Mutations at the interface of a nanobody and a Rieske domain-containing protein

The starting design was a 118-residue nanobody (VHH), modelled against the strands and adjoining loops of a Rieske domain-containing protein from Bacteroidota.

Target sequence: MKRLSIVMVLCSCFTTCRTPYDDIPIRDVNFTISINATNLIHTGGYEYFTGGISGIVIYRFDISTFYAYDRACPYDWADGGCVSVVELTLYDSLCGSSFNILNGYPYSGSKAEHPLRQYQTRLIDDYTLQVYN

Starting nanobody: QVQLQESGGGLVQAGGSLRLSCAASGTISSTDVMGWYRQAPGKEREFVATIFPNGYTIYADSVKGRFTISRDNAKNTVYLQMNSLKPEDTAVYYCAVYDFSGTPTKYWGQGTQVTVSS

Co-folded model of the target and the binder:
């Protein structure tokens, strides 16, 4: 008997294995920047770069601390939602979500329920920052 | 082109209150971010408060607990309620709008003077 019809009904349980970030593709990121050629030379400075899913934003918190995020908004990146710096937030004007620039987590009232994708940073020397995942 | 008109400035005694208003005209989206900055004589312009379309607010530490920013999206108007005013709050106060329709751009108003006497 063909039969396999019964097996196909049982395979419908396939739909329950997603994680919060499984809808955003993972893309390899590994590049370096010359800090002196960017606004990252200043504490509190930020700069936008190509890369990742929707571009990358890097913020310099202090002399040795940088935060790097994919600009893709976890709510609407597929529709063109991306974040820009507004004071100490990252703001997506398409959906209205706002995120804490220091940790990438959405503020109350945001449509996004998940943090921005964060990349690792490492100072190779005083003037060269590596950004990677 | 965005035009911003501030009002509500003036002279007030320390401990007093003022309410600033800023009406935005031209092509302003209800999704735009609005804020207040100030500049005292001989000092750089500094951040005071920002309000997002969903009502989320950010304040400079120096005004937290004393100032309240609010907005009326239907009127494209932002307000700054300033309580417990101190002489150090004396400055020209500027309204700002962040426009995201293209490259993010900040537009400034003309400013309104606030003078707090002791």
């Amino acid at each position: 008997m063909k039969r396999l019809s019964i097996v196909m009904v049982l395979c419908s349980c396939f739909t329950t294995c997603r994680t919060p970030y499984d809808d955003i593709p993972i893309r390899d990121v590994n590049f370096t920047i010359s800090i002196n050629a960017t606004n990252l030379i200043h504490t509190g400075g930020y700069e936008y770069f190509t890369g990742g899913i929707s571009g990358i934003v890097i913020y310099r918190f202090d002399i040795s601390t940088f935060y790097a995020y994919d600009r893709a908004c976890p709510y609407d990146w597929a529709d063109g939602g991306c974040v820009s710096v507004v004071e100490l937030t990252l703001y997506d004007s398409l959906c209205g979500s706002s995120f804490n620039i220091l940790n990438g987590y959405p503020y109350s009232g945001s449509k996004a329920e998940h943090p921005l994708r964060q990349y690792q940073t490492r100072l190779i020397d005083d003037y060269t920052l590596q950004v990677y995942n | 082109q965005v035009q911003l008109q501030e009002s509500g400035g003036g002279l007030v005694q320390a401990g007093g209150s003022l309410r600033l208003s800023c009406a935005a005209s031209g092509t302003i989206s209800s999704t735009d971010v609005m804020g207040w900055y100030r500049q005292a004589p001989g000092k750089e312009r500094e951040f005071v408060a920002t309000i997002f379309p969903n009502g989320y607010t950010i304040y400079a530490d120096s005004v937290k607990g004393r100032f309240t920013i609010s907005r009326d999206n239907a009127k494209n108007t932002v307000y700054l309620q300033m309580n417990s005013l101190k002489p150090e709050d004396t400055a020209v106060y500027y309204c700002a709008v962040y426009d995201f329709s293209g490259t993010p751009t900040k537009y400034w108003g003309q400013g309104t003077q606030v003078t707090v006497s002791s």

All structures and binding effects here are computed predictions, presumably reasonable but never measured. Residues are numbered sequentially along each chain, not by an antibody scheme, and all mutations were in the nanobody.

Target Y91 lay against nanobody V33, F52, P53 and F100 and hydrogen-bonded to the backbone of T31. Nanobody F52, Y98 and F100 covered target V86, while Y37 and Y98 hydrogen-bonded to target E87, with F47 alongside. From CDR2, Y56 met target Y107 and I58 met target T89. Each round began from the best design so far, called the parent.

Round 1 combined T31W in CDR1 with F100T in CDR3, and predicted affinity fell. The variant could not be placed reliably on the target. Threonine probably could not replace the phenyl ring against target V86, Y91 and S93, although the bulky tryptophan may also have interfered.

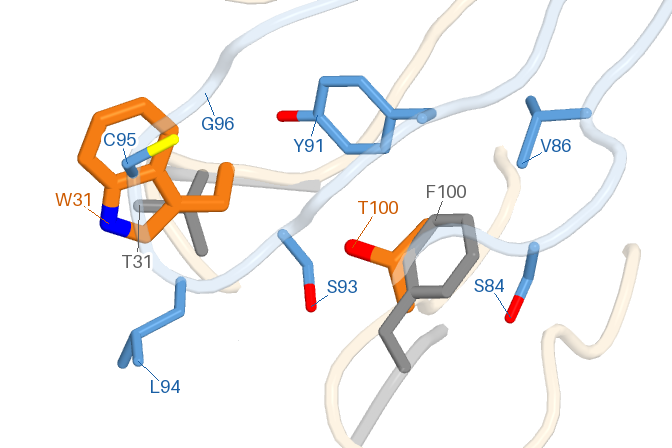
T31W and F100T near target V86, Y91 and S93, with old side chains gray, new ones orange and target residues blue. Only one of the repeated predictions is pictured each time, with dashes for its possible hydrogen bonds; the text counts only contacts that most of the models share.

In round 2, T31F and V33K were predicted to diminish binding sharply. No dependable pose emerged. V33 had rested against target Y91, where a long, charged lysine may fit poorly, but its effect could not be separated from that of T31F.

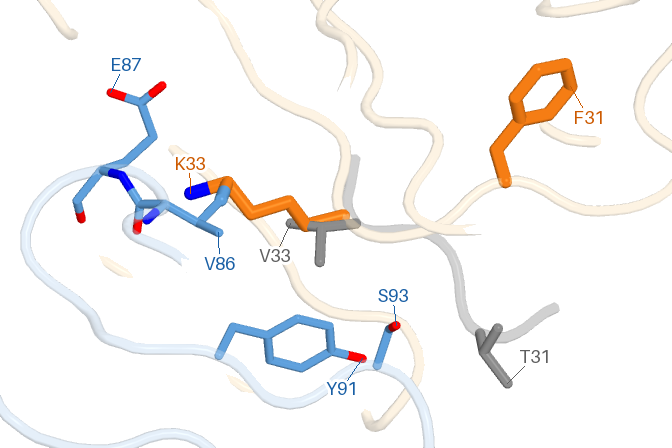
T31F and V33K with target V86, E87, Y91 and S93.

Round 3 introduced D99K and P104E into CDR3, and predicted affinity rose greatly. Proline had only grazed target S84, whereas glutamate lay against target Y46, Y48 and S84 and hydrogen-bonded to the tyrosines, whose hydroxyls suit a carboxylate. The backbone of nanobody G102 also gained a hydrogen bond to target R71. Position 99 had no stable contact before or after, so the contacts pointed to E104 without isolating it. Both mutations were carried forward.

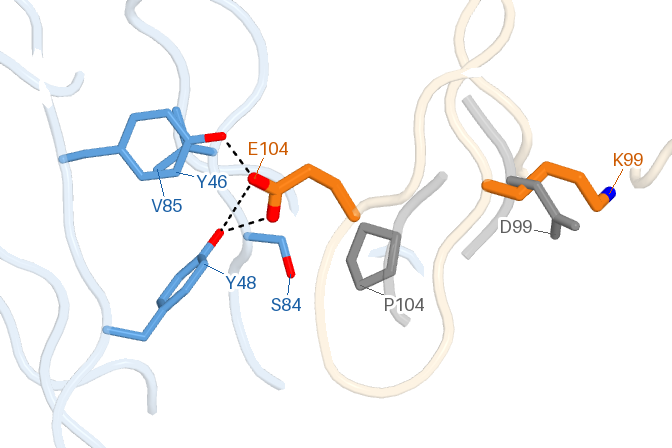
D99K and P104E with target Y46, Y48 and S84.

With T50R in CDR2, round 4 saw predicted affinity fall. Threonine had scarcely reached target V86 and E87; arginine contacted them and formed a salt bridge with E87. However, nanobody F47 lost target E87 and F52 lost target V86, suggesting that arginine crowded its neighbors.

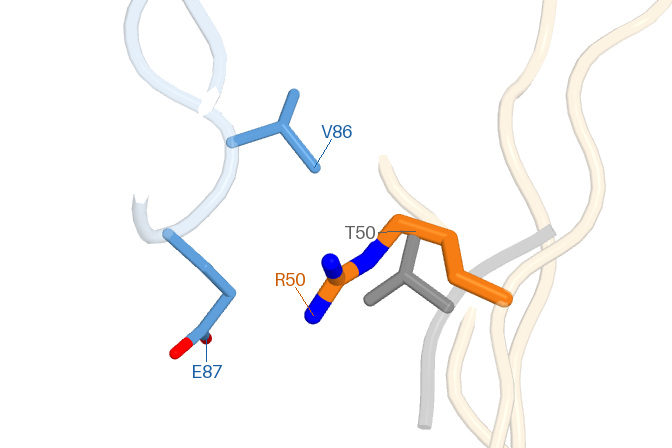
T50R beside target V86 and E87.

Round 5 tested T103W in CDR3, which left predicted affinity essentially unchanged. Tryptophan rested on target Y48 as threonine had, finding no new partner, while nanobody E104 lost contact with target S84. The mutation was not kept.

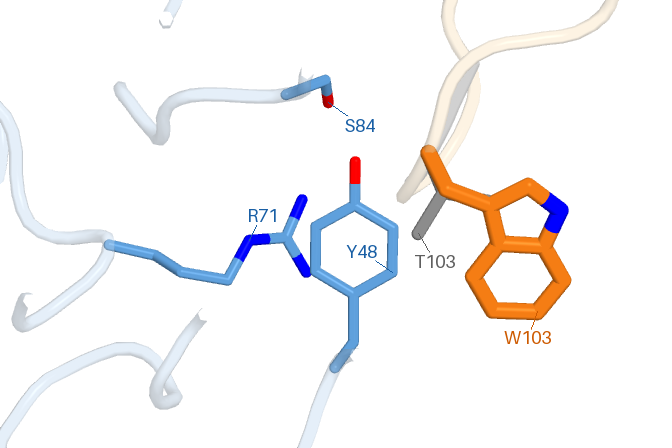
T103W near target Y48, R71 and S84.

Round 6 paired F52Q with E104Q, and predicted affinity fell steeply. The nanobody's placement became uncertain. Removing the ring that covered target V86, T89 and Y91 and neutralizing the carboxylate facing target Y46 and Y48 could each have contributed.

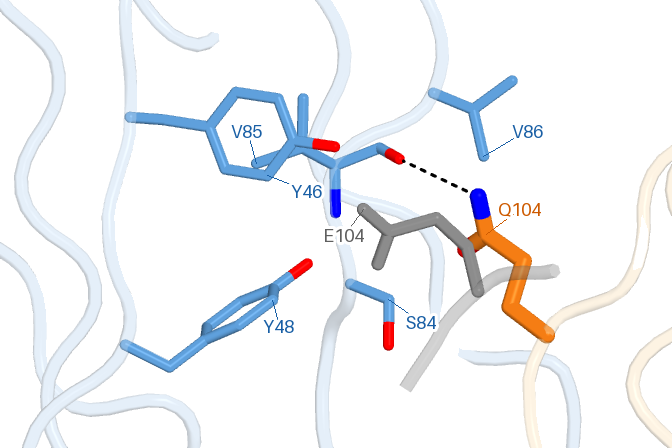
E104Q with target Y46, Y48 and S84.

G102V and E104V, in round 7, were predicted to diminish binding greatly. V104 could not form the side-chain hydrogen bonds to target Y46 and Y48 and only brushed target S84. V102 lost the backbone bond to target R71, perhaps because the loop needed glycine's flexibility.

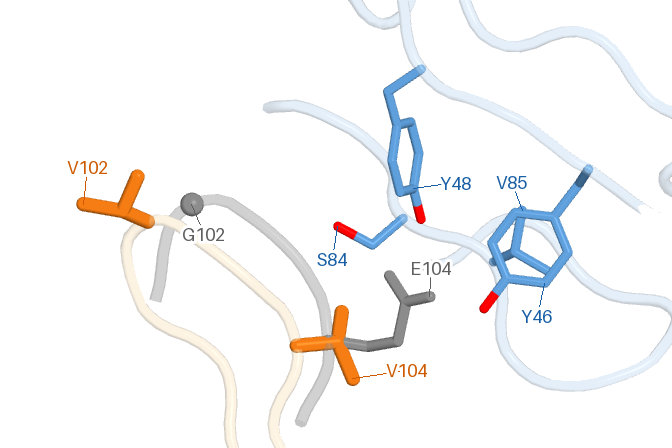
G102V and E104V near target Y46, Y48 and S84.

Round 8 made the single mutation V33L, and predicted affinity fell sharply. Leucine kept the contact with target Y91 and added target V86, but nanobody F52 lost V86. The hydrogen bonds from Y98 to target E87 and from G102 to target R71 also disappeared. One extra carbon apparently sufficed to disturb a closely fitted interface.

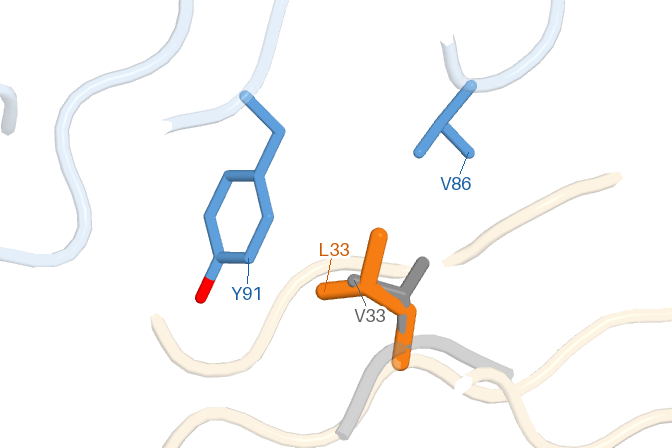
V33L beside target V86 and Y91.

In round 9, T103F with E104Q was predicted to diminish binding. F103 found no lasting contact where threonine had met target Y48, Q104 left target Y46 and Y48, and G102 lost its bond to target R71. Glutamine can also accept hydrogen bonds, so glutamate's charge may have mattered.

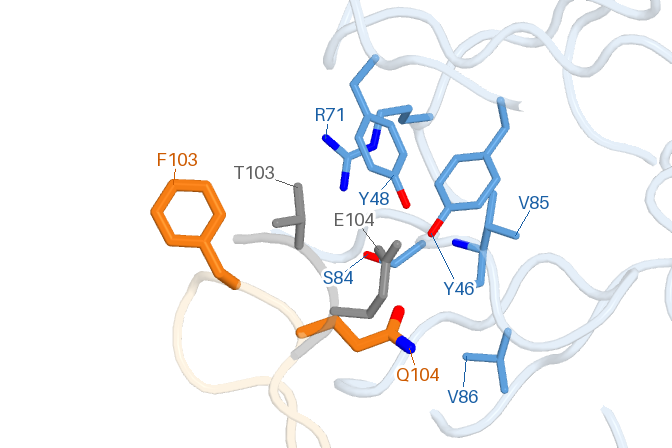
T103F and E104Q with target Y46, Y48 and R71.

Round 10 brought T31I and F100L, and a large fall in predicted affinity. No reliable complex was obtained. Leucine is hydrophobic but may have lacked the broad face that F100 laid across target S84, V86, Y91 and S93. Isoleucine at 31, beside target Y91 and S93, may have shared responsibility.

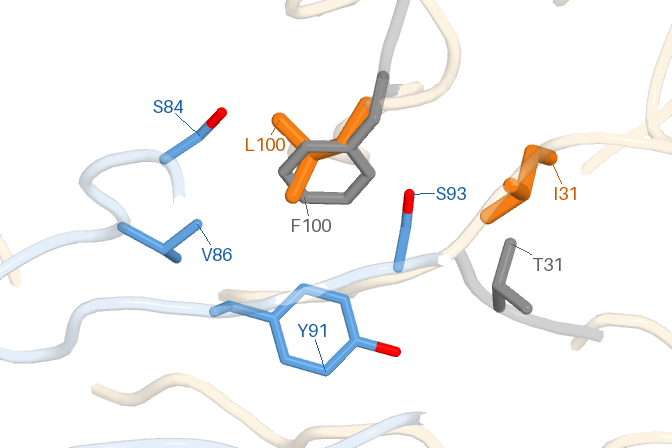
T31I and F100L near target S84, V86, Y91 and S93.

Round 11 combined I58F with T103F and was predicted to boost binding. In the parent, I58 only skimmed target E87 and T89, whereas F58 sat against target T89 and Y107. F103 kept threonine's contact with target Y48 and added target R71, whose guanidinium group can pair well with an aromatic ring. Its lack of contacts in round 9 suggested that it relied on E104 to position the loop. Neither mutation was tested alone, and both entered the parent.

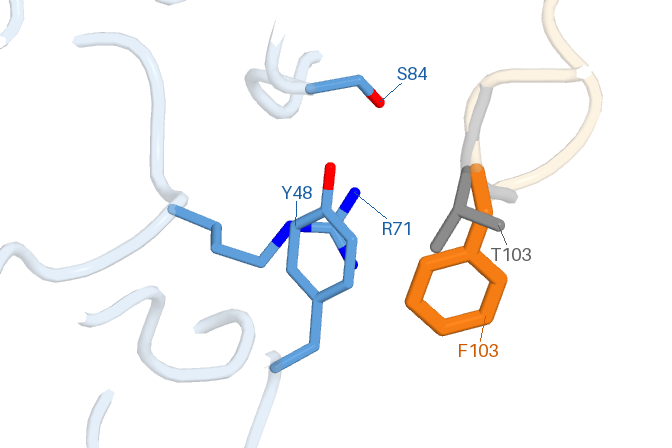
T103F beside target Y48, R71 and S84.

With N54Y and E104H in round 12, predicted affinity fell steeply. The pose could not be established. N54 had hydrogen-bonded to the backbone of target G109, and E104 to target Y46 and Y48; the replacement rings may have been unable to reproduce those geometries.

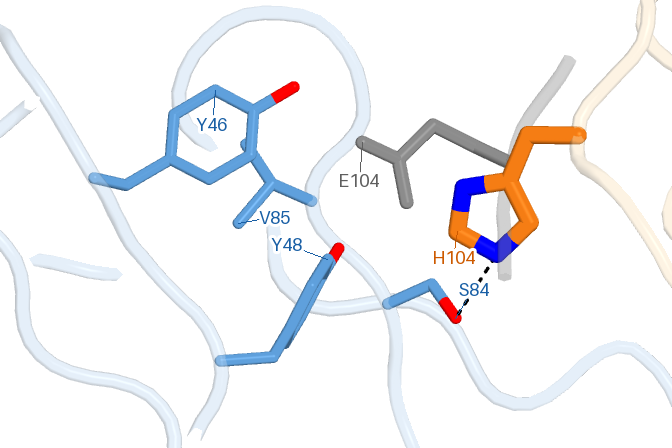
E104H near target Y46, Y48 and S84.

Round 13 tested Y56L in CDR2, and predicted affinity rose. Tyrosine had contacted target Y107 and S108, while leucine kept only Y107. A compact hydrophobic side chain can sit well on a tyrosine ring, but the contacts did not explain the gain. This variant became the parent.

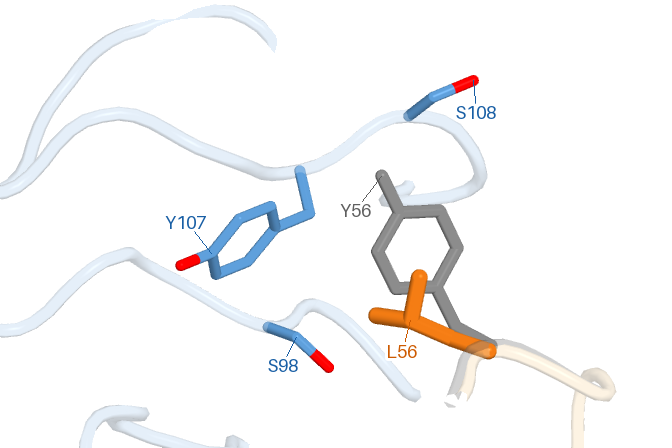
Y56L with target S98, Y107 and S108.

In round 14, L56N and the CDR3 mutation K106Y were predicted to diminish binding greatly. Asparagine exchanged the contact with target Y107 for a hydrogen bond to the backbone of target S108, while position 106 still hardly reached target E87. Nanobody Y98 and G102 lost their bonds to target E87 and R71, respectively. Covering Y107 was plausibly worth more than the new bond, though K106Y may also have contributed.

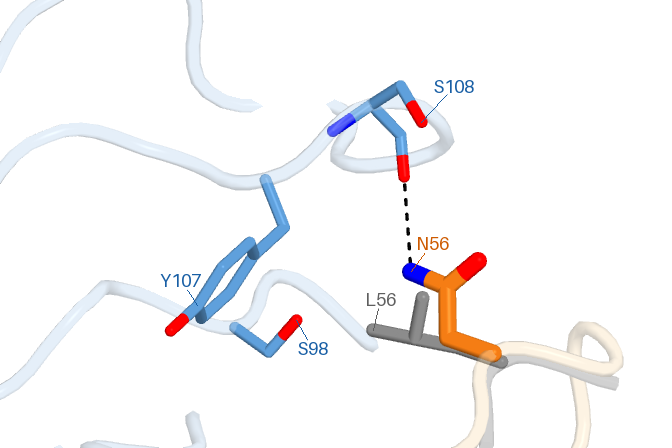
L56N near target S98, Y107 and S108.

Round 15 restored two starting residues through F103T and E104P, and predicted affinity fell sharply. T103 made no stable contact, P104 rested on target S84 instead of Y46 and Y48, and G102 lost its bond to target R71. Nanobody K99 was still present, so it evidently could not sustain these contacts by itself.

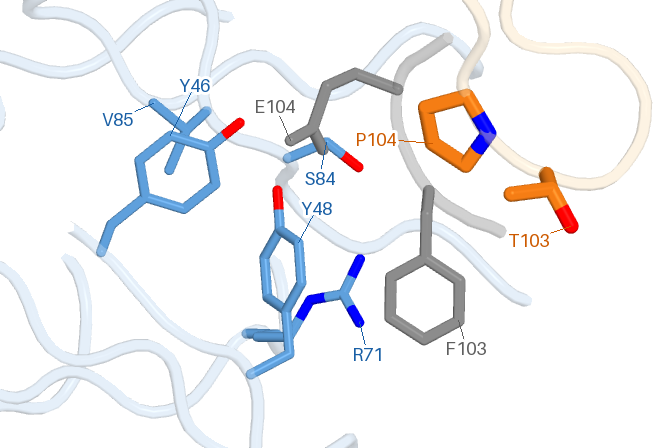
F103T and E104P with target Y46, Y48, R71 and S84.

F52A, in round 16, was predicted to diminish binding. The ring had spanned target V86, T89 and Y91, whereas alanine only grazed Y91, and nanobody L56 lost target Y107. This single mutation suggested that F52 both covered the target's surface and supported the rest of CDR2.

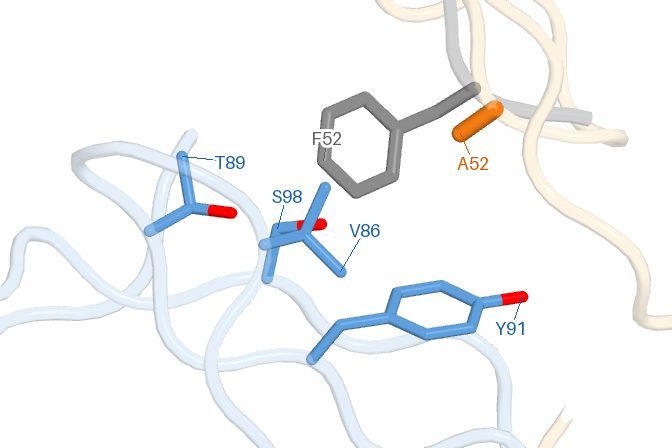
F52A beside target V86, T89 and Y91.

Round 17 paired F52L with E104W, and predicted affinity fell greatly. No trustworthy placement was found. Leucine offered less surface to target V86, T89 and Y91, and tryptophan put bulk where a carboxylate had met target Y46 and Y48; either could have been costly.

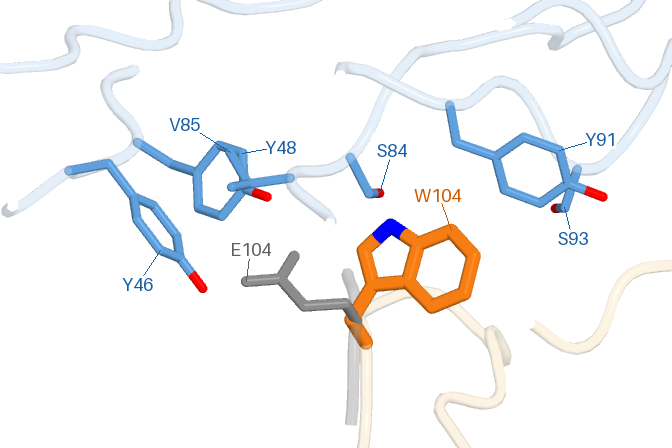
E104W, laid onto the parent's pose, with target Y46, Y48 and S84.

In round 18, F52Q and F100Q were predicted to diminish binding severely. The binding mode was again unresolved. Both rings had bordered target V86 and Y91, and flexible polar amides were probably poor substitutes on that largely nonpolar patch.

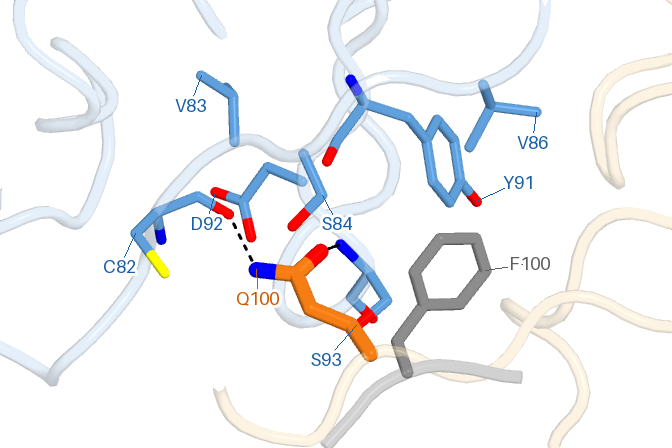
F100Q near target S84, V86, Y91 and S93.

The best design came from round 13 and carried Y56L, I58F, D99K, T103F and P104E. Its predicted affinity was far above that of the starting nanobody, and its interface was modelled with confidence.

Final nanobody: QVQLQESGGGLVQAGGSLRLSCAASGTISSTDVMGWYRQAPGKEREFVATIFPNGLTFYADSVKGRFTISRDNAKNTVYLQMNSLKPEDTAVYYCAVYKFSGFETKYWGQGTQVTVSS

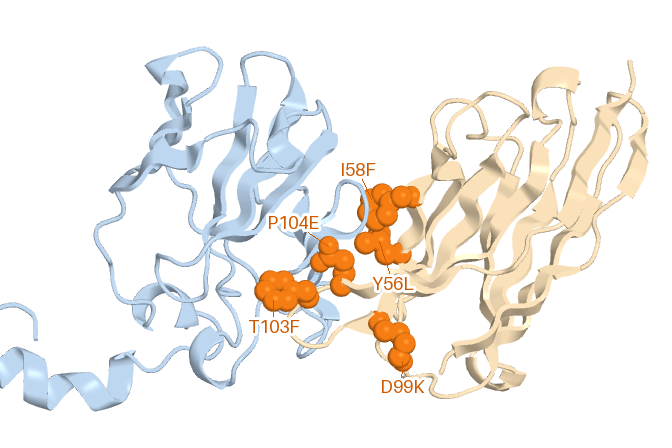
The final complex, with the target pale blue, the nanobody pale orange and side chains that differ from the start as orange spheres.

Overall, the predictions favored a binder that surrounded target V86 and Y91 with aromatic F52 and F100 and a small V33, and that offered target E87 the hydroxyls of Y37 and Y98. In CDR3, they favored glutamate at 104 facing target Y46 and Y48, glycine at 102 with its backbone bonded to target R71, and, alongside E104, phenylalanine at 103. Near target T89 and Y107, they preferred the hydrophobic pair L56 and F58.

The predictions disfavored longer side chains at nanobody positions 33 and 50 and removal of the ring at 52. Every variant replacing F100 or E104 also lost predicted affinity, although each carried a second mutation. A new salt bridge or hydrogen bond brought no predicted benefit in rounds 4 and 14, where established contacts around target V86 and E87 were lost.